# Editing a nanobody against an AMIN domain-containing protein

The target is an AMIN domain-containing protein from Betaproteobacteria: MTIRSAFAFAAALALPLASHAADPVKIEIFLGGQLKQSVTLVGPNASARFTPHEMPDTTLELRLIAPEPVILEMKETAGQGAGSEAIGRIKLVSAGSSVAVADIKGNRFHNPYVLVRKD

The starting nanobody, numbered sequentially along its chain: EVQLVESGGGLVQPGGSLRLSCAASGFTISSGNSSWVRQAPGKGLEWIGRIEDDGKTYYNPSLKSLVTISRDNSKNTLYLQMNSLRAEDTATYYCAREVYEGGFTSKIWGQGTTVTVSS

Predicted complex (target, then binder):
Amino acid sequence: MTIRSAFAFAAALALPLASHAADPVKIEIFLGGQLKQSVTLVGPNASARFTPHEMPDTTLELRLIAPEPVILEMKETAGQGAGSEAIGRIKLVSAGSSVAVADIKGNRFHNPYVLVRKD
Amino acid sequence: EVQLVESGGGLVQPGGSLRLSCAASGFTISSGNSSWVRQAPGKGLEWIGRIEDDGKTYYNPSLKSLVTISRDNSKNTLYLQMNSLRAEDTATYYCAREVYEGGFTSKIWGQGTTVTVSS
């Protein structure tokens, strides 16, 4: 009998492409004020793909496009079929910066996630 | 030079209503998009909604029945009307100005006003 904690979703950590002195980019993703995922991305083109906490029909992918300023590409796949995917780019210039995906022009995200840069 | 100042927070009984104000200075509130966001104690940020330069509004589906965003251009002021308040609506409420398209979002934040829903 295997019991798993809510932290099982933390297995979505990205593997860095290169091992050098790149500063990690730490992102928290909230929905309704609830933490859905913490992600650490290290190095250019680092990415993570995961199912957010308590959202079994959703896959998110977060990719570091640029480290300075931090630019992320976020992809949401929610459900199946046409219209299940959304993509947006997010700029987070400093620690504490936040972006609501609902405010991205042309937003197609199914949920109003808020991303917060923690590093 | 550019500022957003929220006001109107305070103690309110459950079931009550409250209108928050966000006074803008250094720019014209109707020249871009503005949004409301909240943070409950111990929680992350939650997007409430947006009003666009042309006056169209968009809301978080989970909050849509409880809130209305409006703007008075003659007073350069954004409003958040909240009704049927519950204890879980206790939070610090922020207004933000948004100015960008092309996949990036920039925000200017106010300092926040605190709403406490308690008997």

All structures here are computer models, and effects on binding are predicted from them rather than measured.

## Step 1: S35E+R50E+T105S

Q: Consider S35E+R50E+T105S. Does it raise, lower, or preserve predicted binding?

A: It lowers it sharply, and the starting design remains the running best. Binder R50, in CDR2, forms a salt bridge with target D103, which CDR1's S35 grazes, while CDR3's T105 rests on target V99. The variant cannot be placed reliably, but two new acids near an aspartate plausibly repel it.

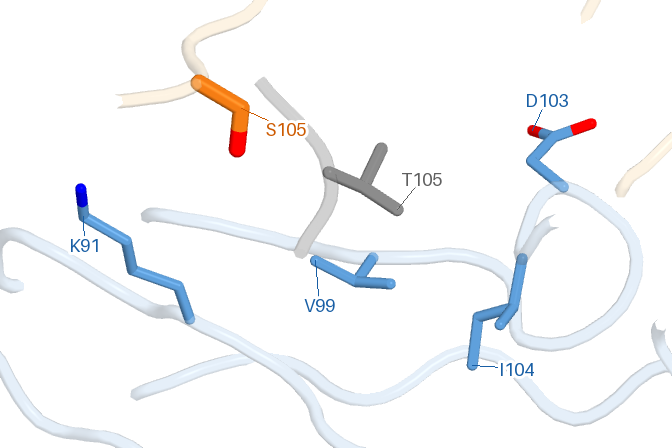
T105S overlaid on the earlier pose, with the old side chain gray, the new orange, and target K91, V99, D103 and I104 blue. Here and below, any dashes link polar atoms that lie close in one sampled model; the discussion ignores those that don't recur across predictions.

## Step 2: S35Y

Q: Is the S35Y variant predicted to bind the target worse?

A: Yes, far worse. The small serine sits at the edge of target D103, where a tyrosine ring may not fit. Without a dependable model of the complex, crowding remains an inference.

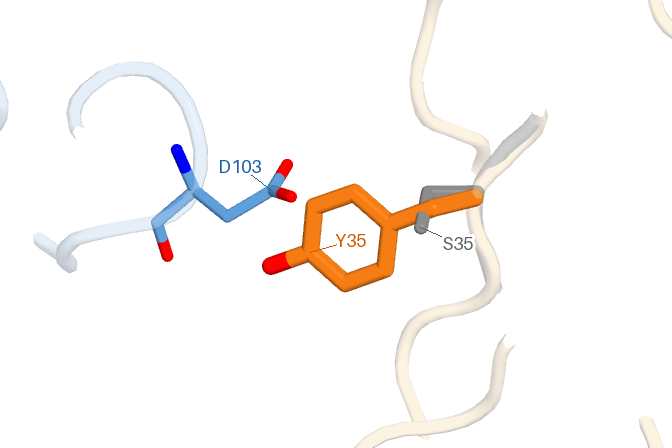
S35Y overlaid on the earlier pose, beside target D103.

## Step 3: R50F

Q: For R50F, what is the direction of any change in predicted binding?

A: Steeply downward. Besides pairing with target D103, the arginine hydrogen-bonds to the backbone of target A102. Phenylalanine can do neither, which may be why no convincing pose emerges.

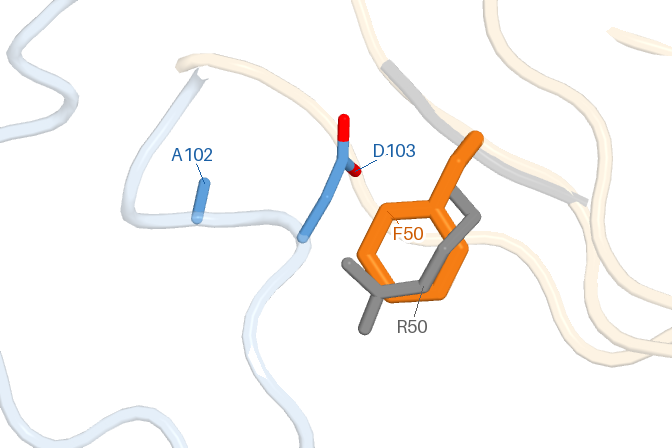
R50F overlaid on the earlier pose, beside target A102 and D103.

## Step 4: F104Y

Q: Would you expect F104Y to loosen the binder's hold?

A: No, the predicted hold tightens greatly, and this becomes the running best. The CDR3 ring stays on target I71 and trades target K91 for R89. Binder T105 gains a backbone hydrogen bond with target R89 and contact with target I104, while binder K107 reaches target A100. The more polar ring may seat the loop better along the target's strand.

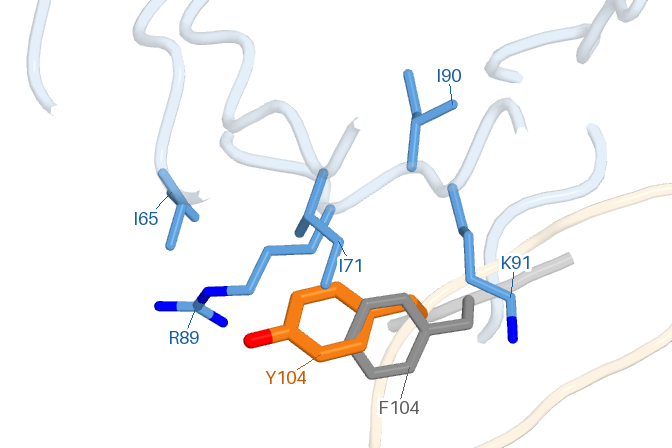
F104Y with target I71, R89 and K91.

## Step 5: Y104W+T105Y+K107W

Q: Would swapping the running best for Y104W+T105Y+K107W improve predicted binding?

A: No, it is a large setback. Binder Y104 and T105 lie against the target strand carrying R89, and binder K107 pairs with target D103. Three bulkier aromatics may overcrowd this stretch, though the variant's placement is too uncertain to tell.

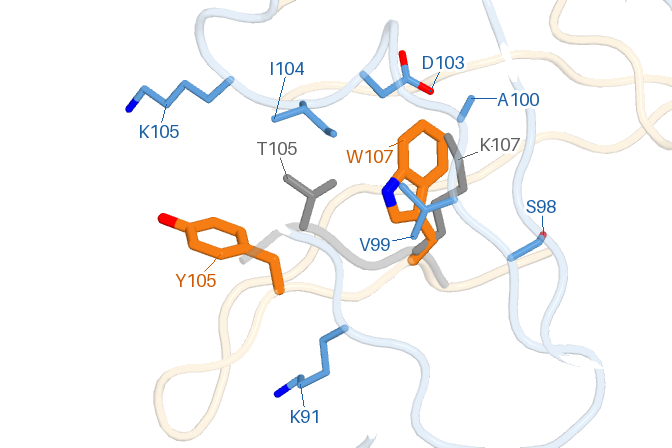
T105Y+K107W overlaid on the earlier pose, near target K91, V99 and D103.

## Step 6: Y100F+Y104H+S106D

Q: Does Y100F+Y104H+S106D lose predicted affinity?

A: Yes, it does. In CDR3, F100 gives up the tyrosine's contact with target K105, H104 shifts from target R89 to K91, and D106 only brushes target K91, where serine packed. Binder T105 loses its backbone bonds to target R89 and K91, and binder R50 its salt bridge. Disturbed strand pairing is a plausible cause, though no edit is isolated.

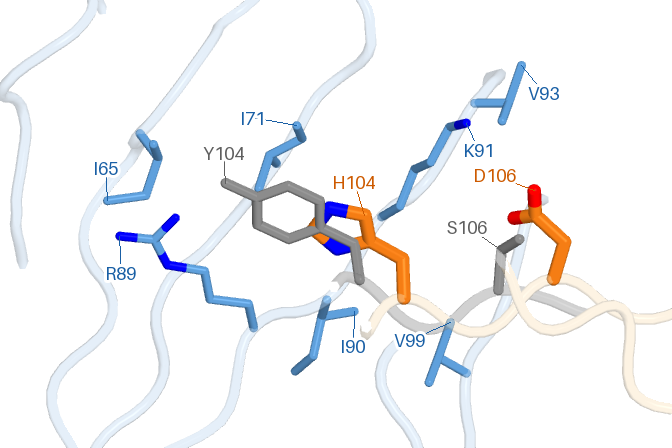
Y104H+S106D with target I71, R89, K91 and V93.

## Step 7: T105V

Q: Consider T105V. Does predicted binding rise, fall, or hold?

A: It falls. Valine keeps contact with target I104 but loses target V99 and the backbone bonds to target R89 and K91. Replacing a hydroxyl with a methyl leaves backbone chemistry intact, so the loss suggests a shifted loop.

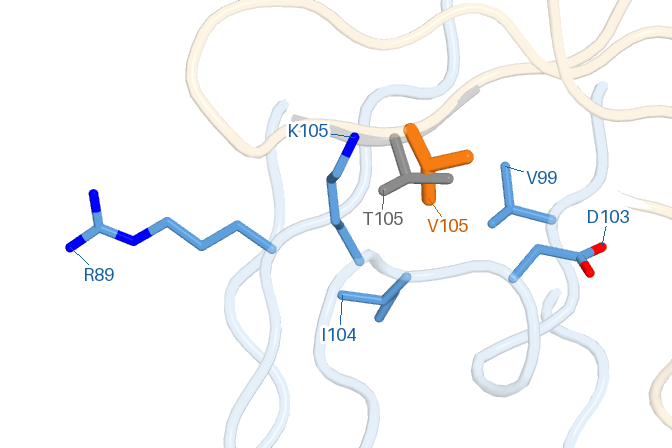
T105V with target R89, V99 and I104.

## Step 8: E98I+T105V+K107M

Q: Is E98I+T105V+K107M expected to bind worse?

A: No, better, and all three edits join the running best. Binder I98 packs against target D103 without glutamate's like charge. Binder M107 stays on target V99, although both the lysine's and binder R50's salt bridges to target D103 disappear. This time V105 keeps the backbone bonds to target R89 and K91. Since T105V alone hurts, the benefit seems to depend on the other edits, perhaps through relief of charge repulsion.

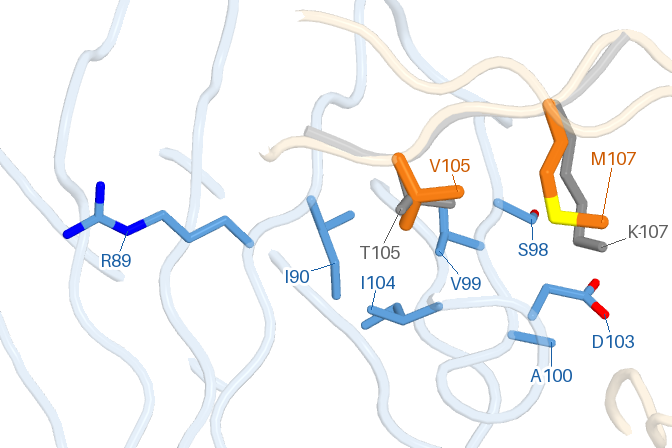
T105V+K107M with target R89, I90, V99 and D103.

## Step 9: I98M+V105A+M107F

Q: Which way, if any, does I98M+V105A+M107F move predicted binding?

A: Downward. Binder M98 adds contact with target I104, and binder F107 with target A100 and D103, while the alanine loses target I90. Binder W47 stops packing on target D103, and binder Y100 loses its bond to that residue's backbone. The new contacts may displace more useful ones.

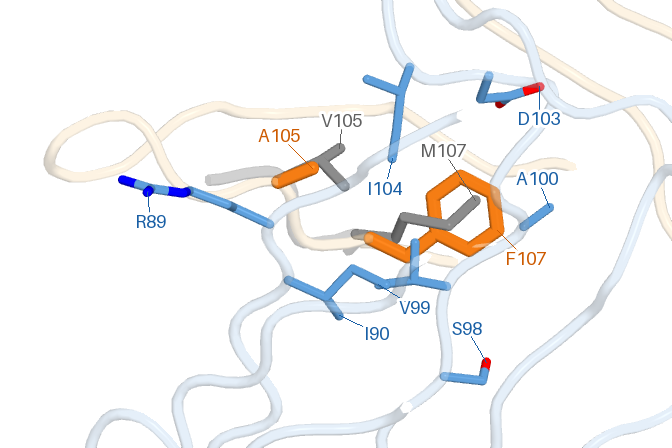
V105A+M107F with target I90, V99, A100 and D103.

## Step 10: R50N+Y100K+V105W

Q: Would you expect R50N+Y100K+V105W to loosen the hold?

A: Yes, the modelled hold loosens. Binder N50 and K100 lose their predecessors' hydrogen bonds to the target backbone at A102 and D103, and binder S35 and W47 stop bonding to target D103. The new tryptophan preserves strand pairing and reaches target N107, apparently too little compensation.

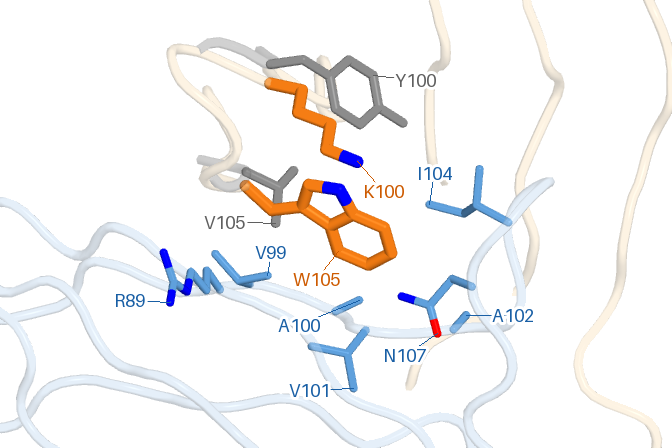
Y100K+V105W with target R89, I104 and N107.

## Step 11: I98H+Y100D+V105D

Q: Would adopting I98H+Y100D+V105D improve predicted binding?

A: No, it is a lateral change, and the running best stays. Binder D100 loses the tyrosine's contacts, but H98 still packs on target D103 and binder D105 keeps the strand pairing. Binder N33 gains a bond to target D103's backbone, and binder D53 a salt bridge with target K105, possibly offsetting the losses.

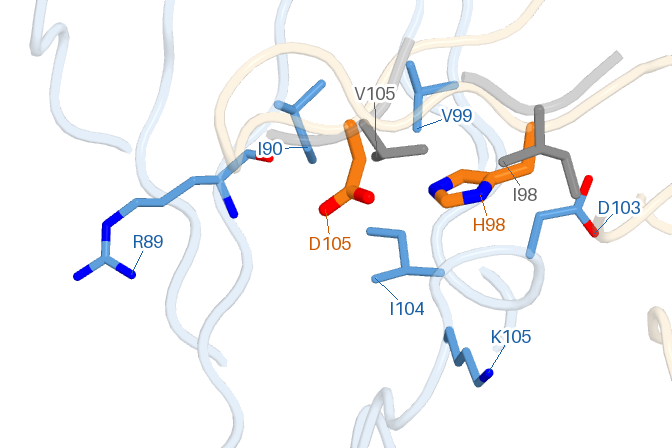
I98H+V105D with target R89, D103 and I104.

## Step 12: R50M+G103W+M107I

Q: Does R50M+G103W+M107I lose affinity in the prediction?

A: Yes, a great deal. In CDR3, W103 gains packing on target R89 and I107 on target D103. However, binder M50 cannot make arginine's hydrogen bond to target A102, and binder W47 no longer packs on target D103. Given R50F, losing the arginine is a reasonable suspect.

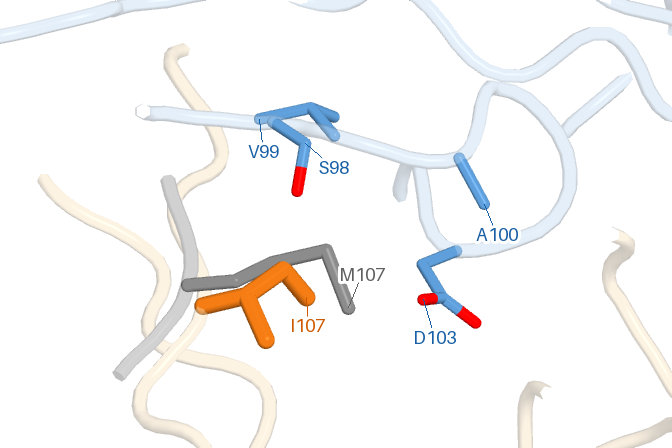
M107I with target S98, V99, A100 and D103.

## Step 13: S34M+S106D+M107L

Q: Consider S34M+S106D+M107L. Does it raise, lower, or preserve computed binding?

A: It lowers it. Binder M34 and D106 make no lasting target contact, and L107 only skims target V99, where methionine packed. Binder R50 regains its salt bridge and V105 gains packing, so the contacts do not clearly explain the decline.

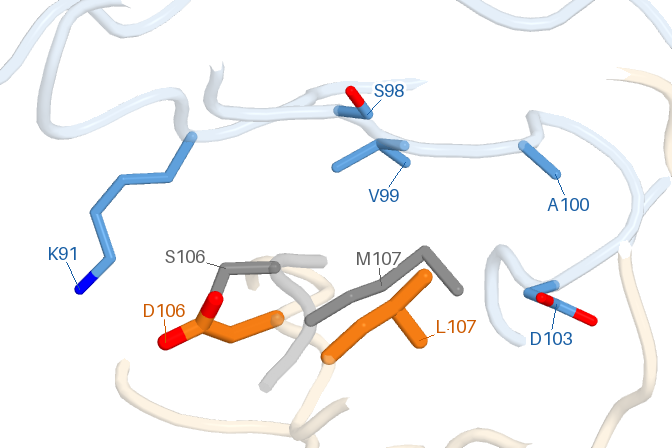
S106D+M107L with target K91, V99 and D103.

## Step 14: R50T+G103Y+M107T

Q: Is R50T+G103Y+M107T predicted to bind worse?

A: Yes, much worse. No trustworthy pose results. The threonines are probably too short to replace arginine at target A102 and methionine at target V99, and losing glycine may restrict CDR3 near target R89.

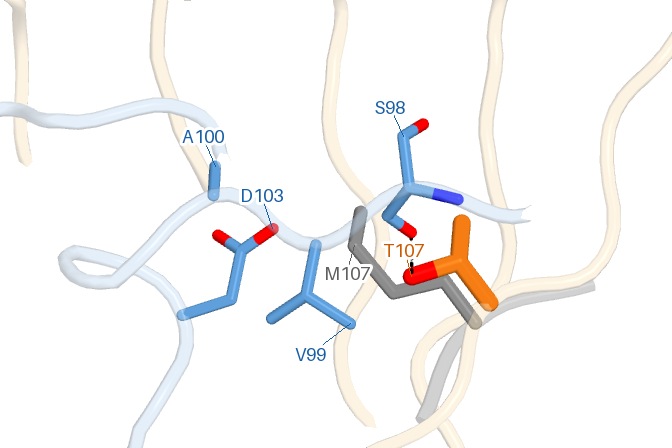
M107T with target S98, V99, A100 and D103.

## Step 15: E52D

Q: For E52D, what is the direction of any predicted change in binding?

A: There is essentially none, and the edit is not kept. Neither acid at this CDR2 position contacts the target consistently, so shortening it plausibly matters little.

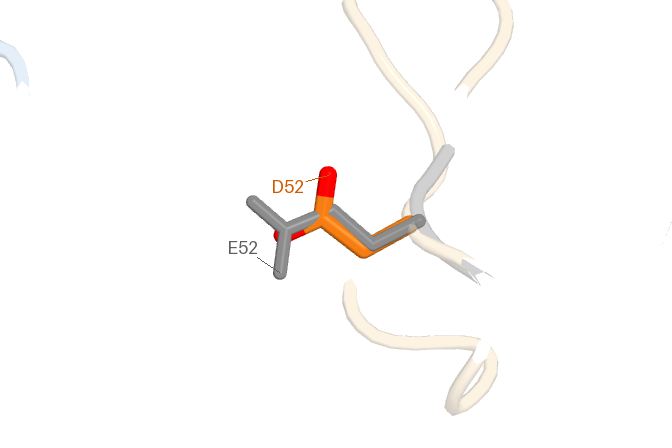
E52D, with no target residue near enough to draw.

## Step 16: S35T+Y100F+S106A

Q: Would you expect S35T+Y100F+S106A to loosen the binder's grip?

A: Yes, the predicted grip loosens greatly. Binder S35 and Y100 both hydrogen-bond to target D103, while binder S106 only grazes the target. An extra methyl at 35 or a missing hydroxyl at 100 could disrupt those bonds, but there is no reliable pose to check.

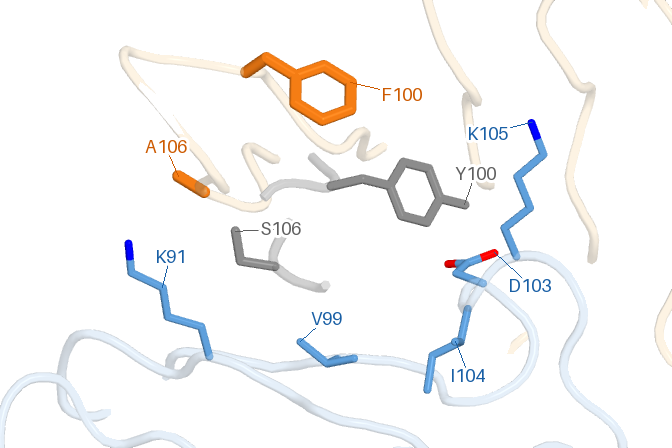
Y100F+S106A overlaid on the earlier pose, near target K91, D103 and K105.

## Step 17: S35G+I98Y+Y100N

Q: Would swapping the running best for S35G+I98Y+Y100N improve computed binding?

A: No, it is a setback. Binder Y98 gains a hydrogen bond to target D103, and binder R50 recovers its salt bridge. Yet glycine loses serine's bond to that aspartate, and asparagine scarcely reaches target D103, I104 and K105. The new interactions apparently cannot replace the old.

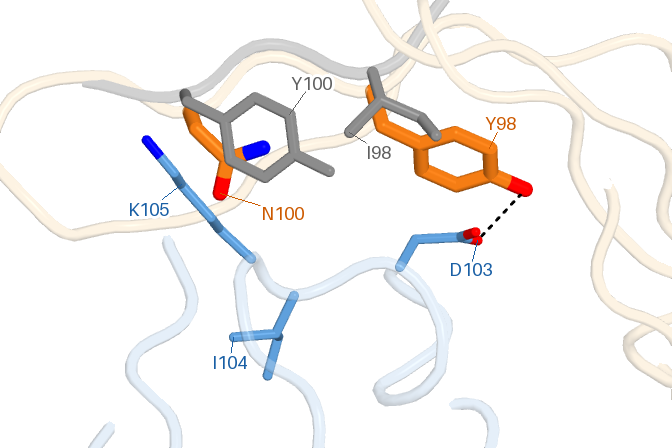
I98Y+Y100N with target D103, I104 and K105.

## Step 18: S31D+N33D+E101D

Q: Does S31D+N33D+E101D lose predicted affinity?

A: No, it gains predicted affinity and becomes the running best. In CDR1, D33 forms a salt bridge with target K105, where asparagine had no stable contact. Binder D53 and E52 also engage that lysine, as binder Y100 stops packing on it. Binder D101 keeps glutamate's salt bridge to target K91, and binder D31 makes no persistent contact. Charge pairing around target K105 is the likeliest explanation, though the edits are not tested separately.

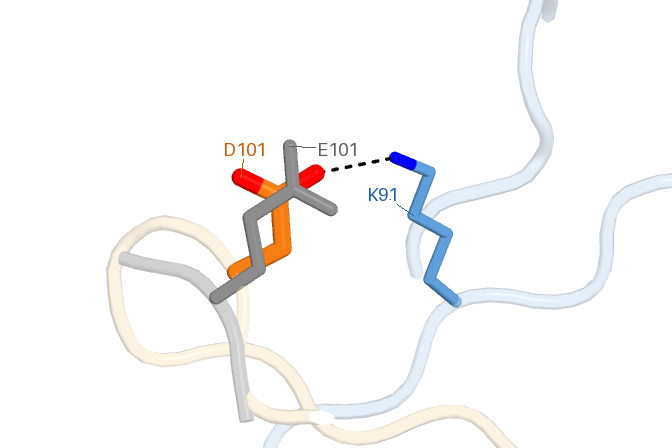
E101D with target K91.

## Step 19: D101Y+Y104K+V105I

Q: Consider D101Y+Y104K+V105I. Does it raise, lower, or preserve predicted binding?

A: It lowers it greatly. Binder Y101 loses the salt bridge to target K91, binder K104 leaves target I71, R89 and I90, and binder I105 touches target K91 without the strand pairing. Removing an acid and adding a lysine probably suits this positively charged patch poorly.

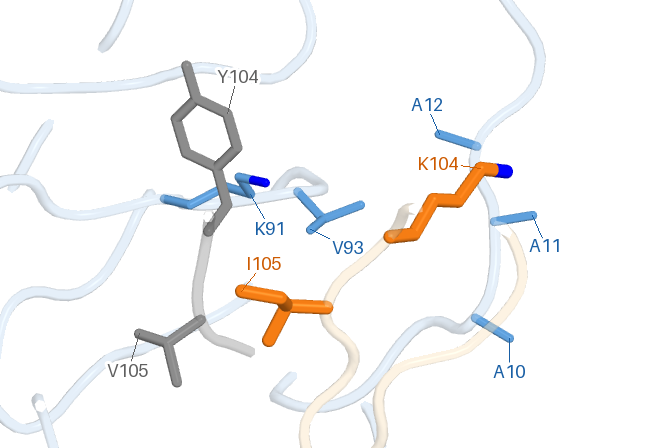
Y104K+V105I near target A12 and K91, with the old binder overlaid on the new pose.

## What this target wants from a binder

The best design comes from step 18 and carries S31D+N33D+E98I+E101D+F104Y+T105V+K107M. It has a confidently modelled interface and is predicted to bind far better than the start.

Its sequence: EVQLVESGGGLVQPGGSLRLSCAASGFTISDGDSSWVRQAPGKGLEWIGRIEDDGKTYYNPSLKSLVTISRDNSKNTLYLQMNSLRAEDTATYYCARIVYDGGYVSMIWGQGTTVTVSS

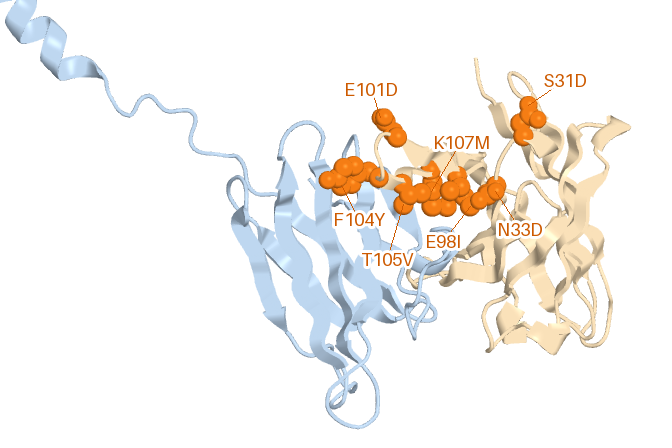
The final complex, with the target pale blue, the binder pale orange and side chains that differ from the start as orange spheres.

Around target A102 and D103, the predictions favor hydrogen-bond donors: the binder's small S35, long R50, and aromatic W47 and Y100. Nearby, uncharged binder I98 and M107 supply packing. Along the target strand from R89 to K91, they favor tyrosine at binder 104 and backbone pairing at 105, where the suitable side chain depends on its neighbors. They also favor acids facing the lysines: binder D33 and D53 for target K105, and binder D101 for target K91. The framework from K43 to W47, never edited, adds contacts with target G32, G33, P112 and V114.

The predictions argue against replacing binder R50 or S35, since every such variant fares worse, and against crowding CDR3 with aromatics or disturbing its strand pairing. An extra contact or salt bridge is no guarantee of better predicted binding when established hydrogen bonds are lost.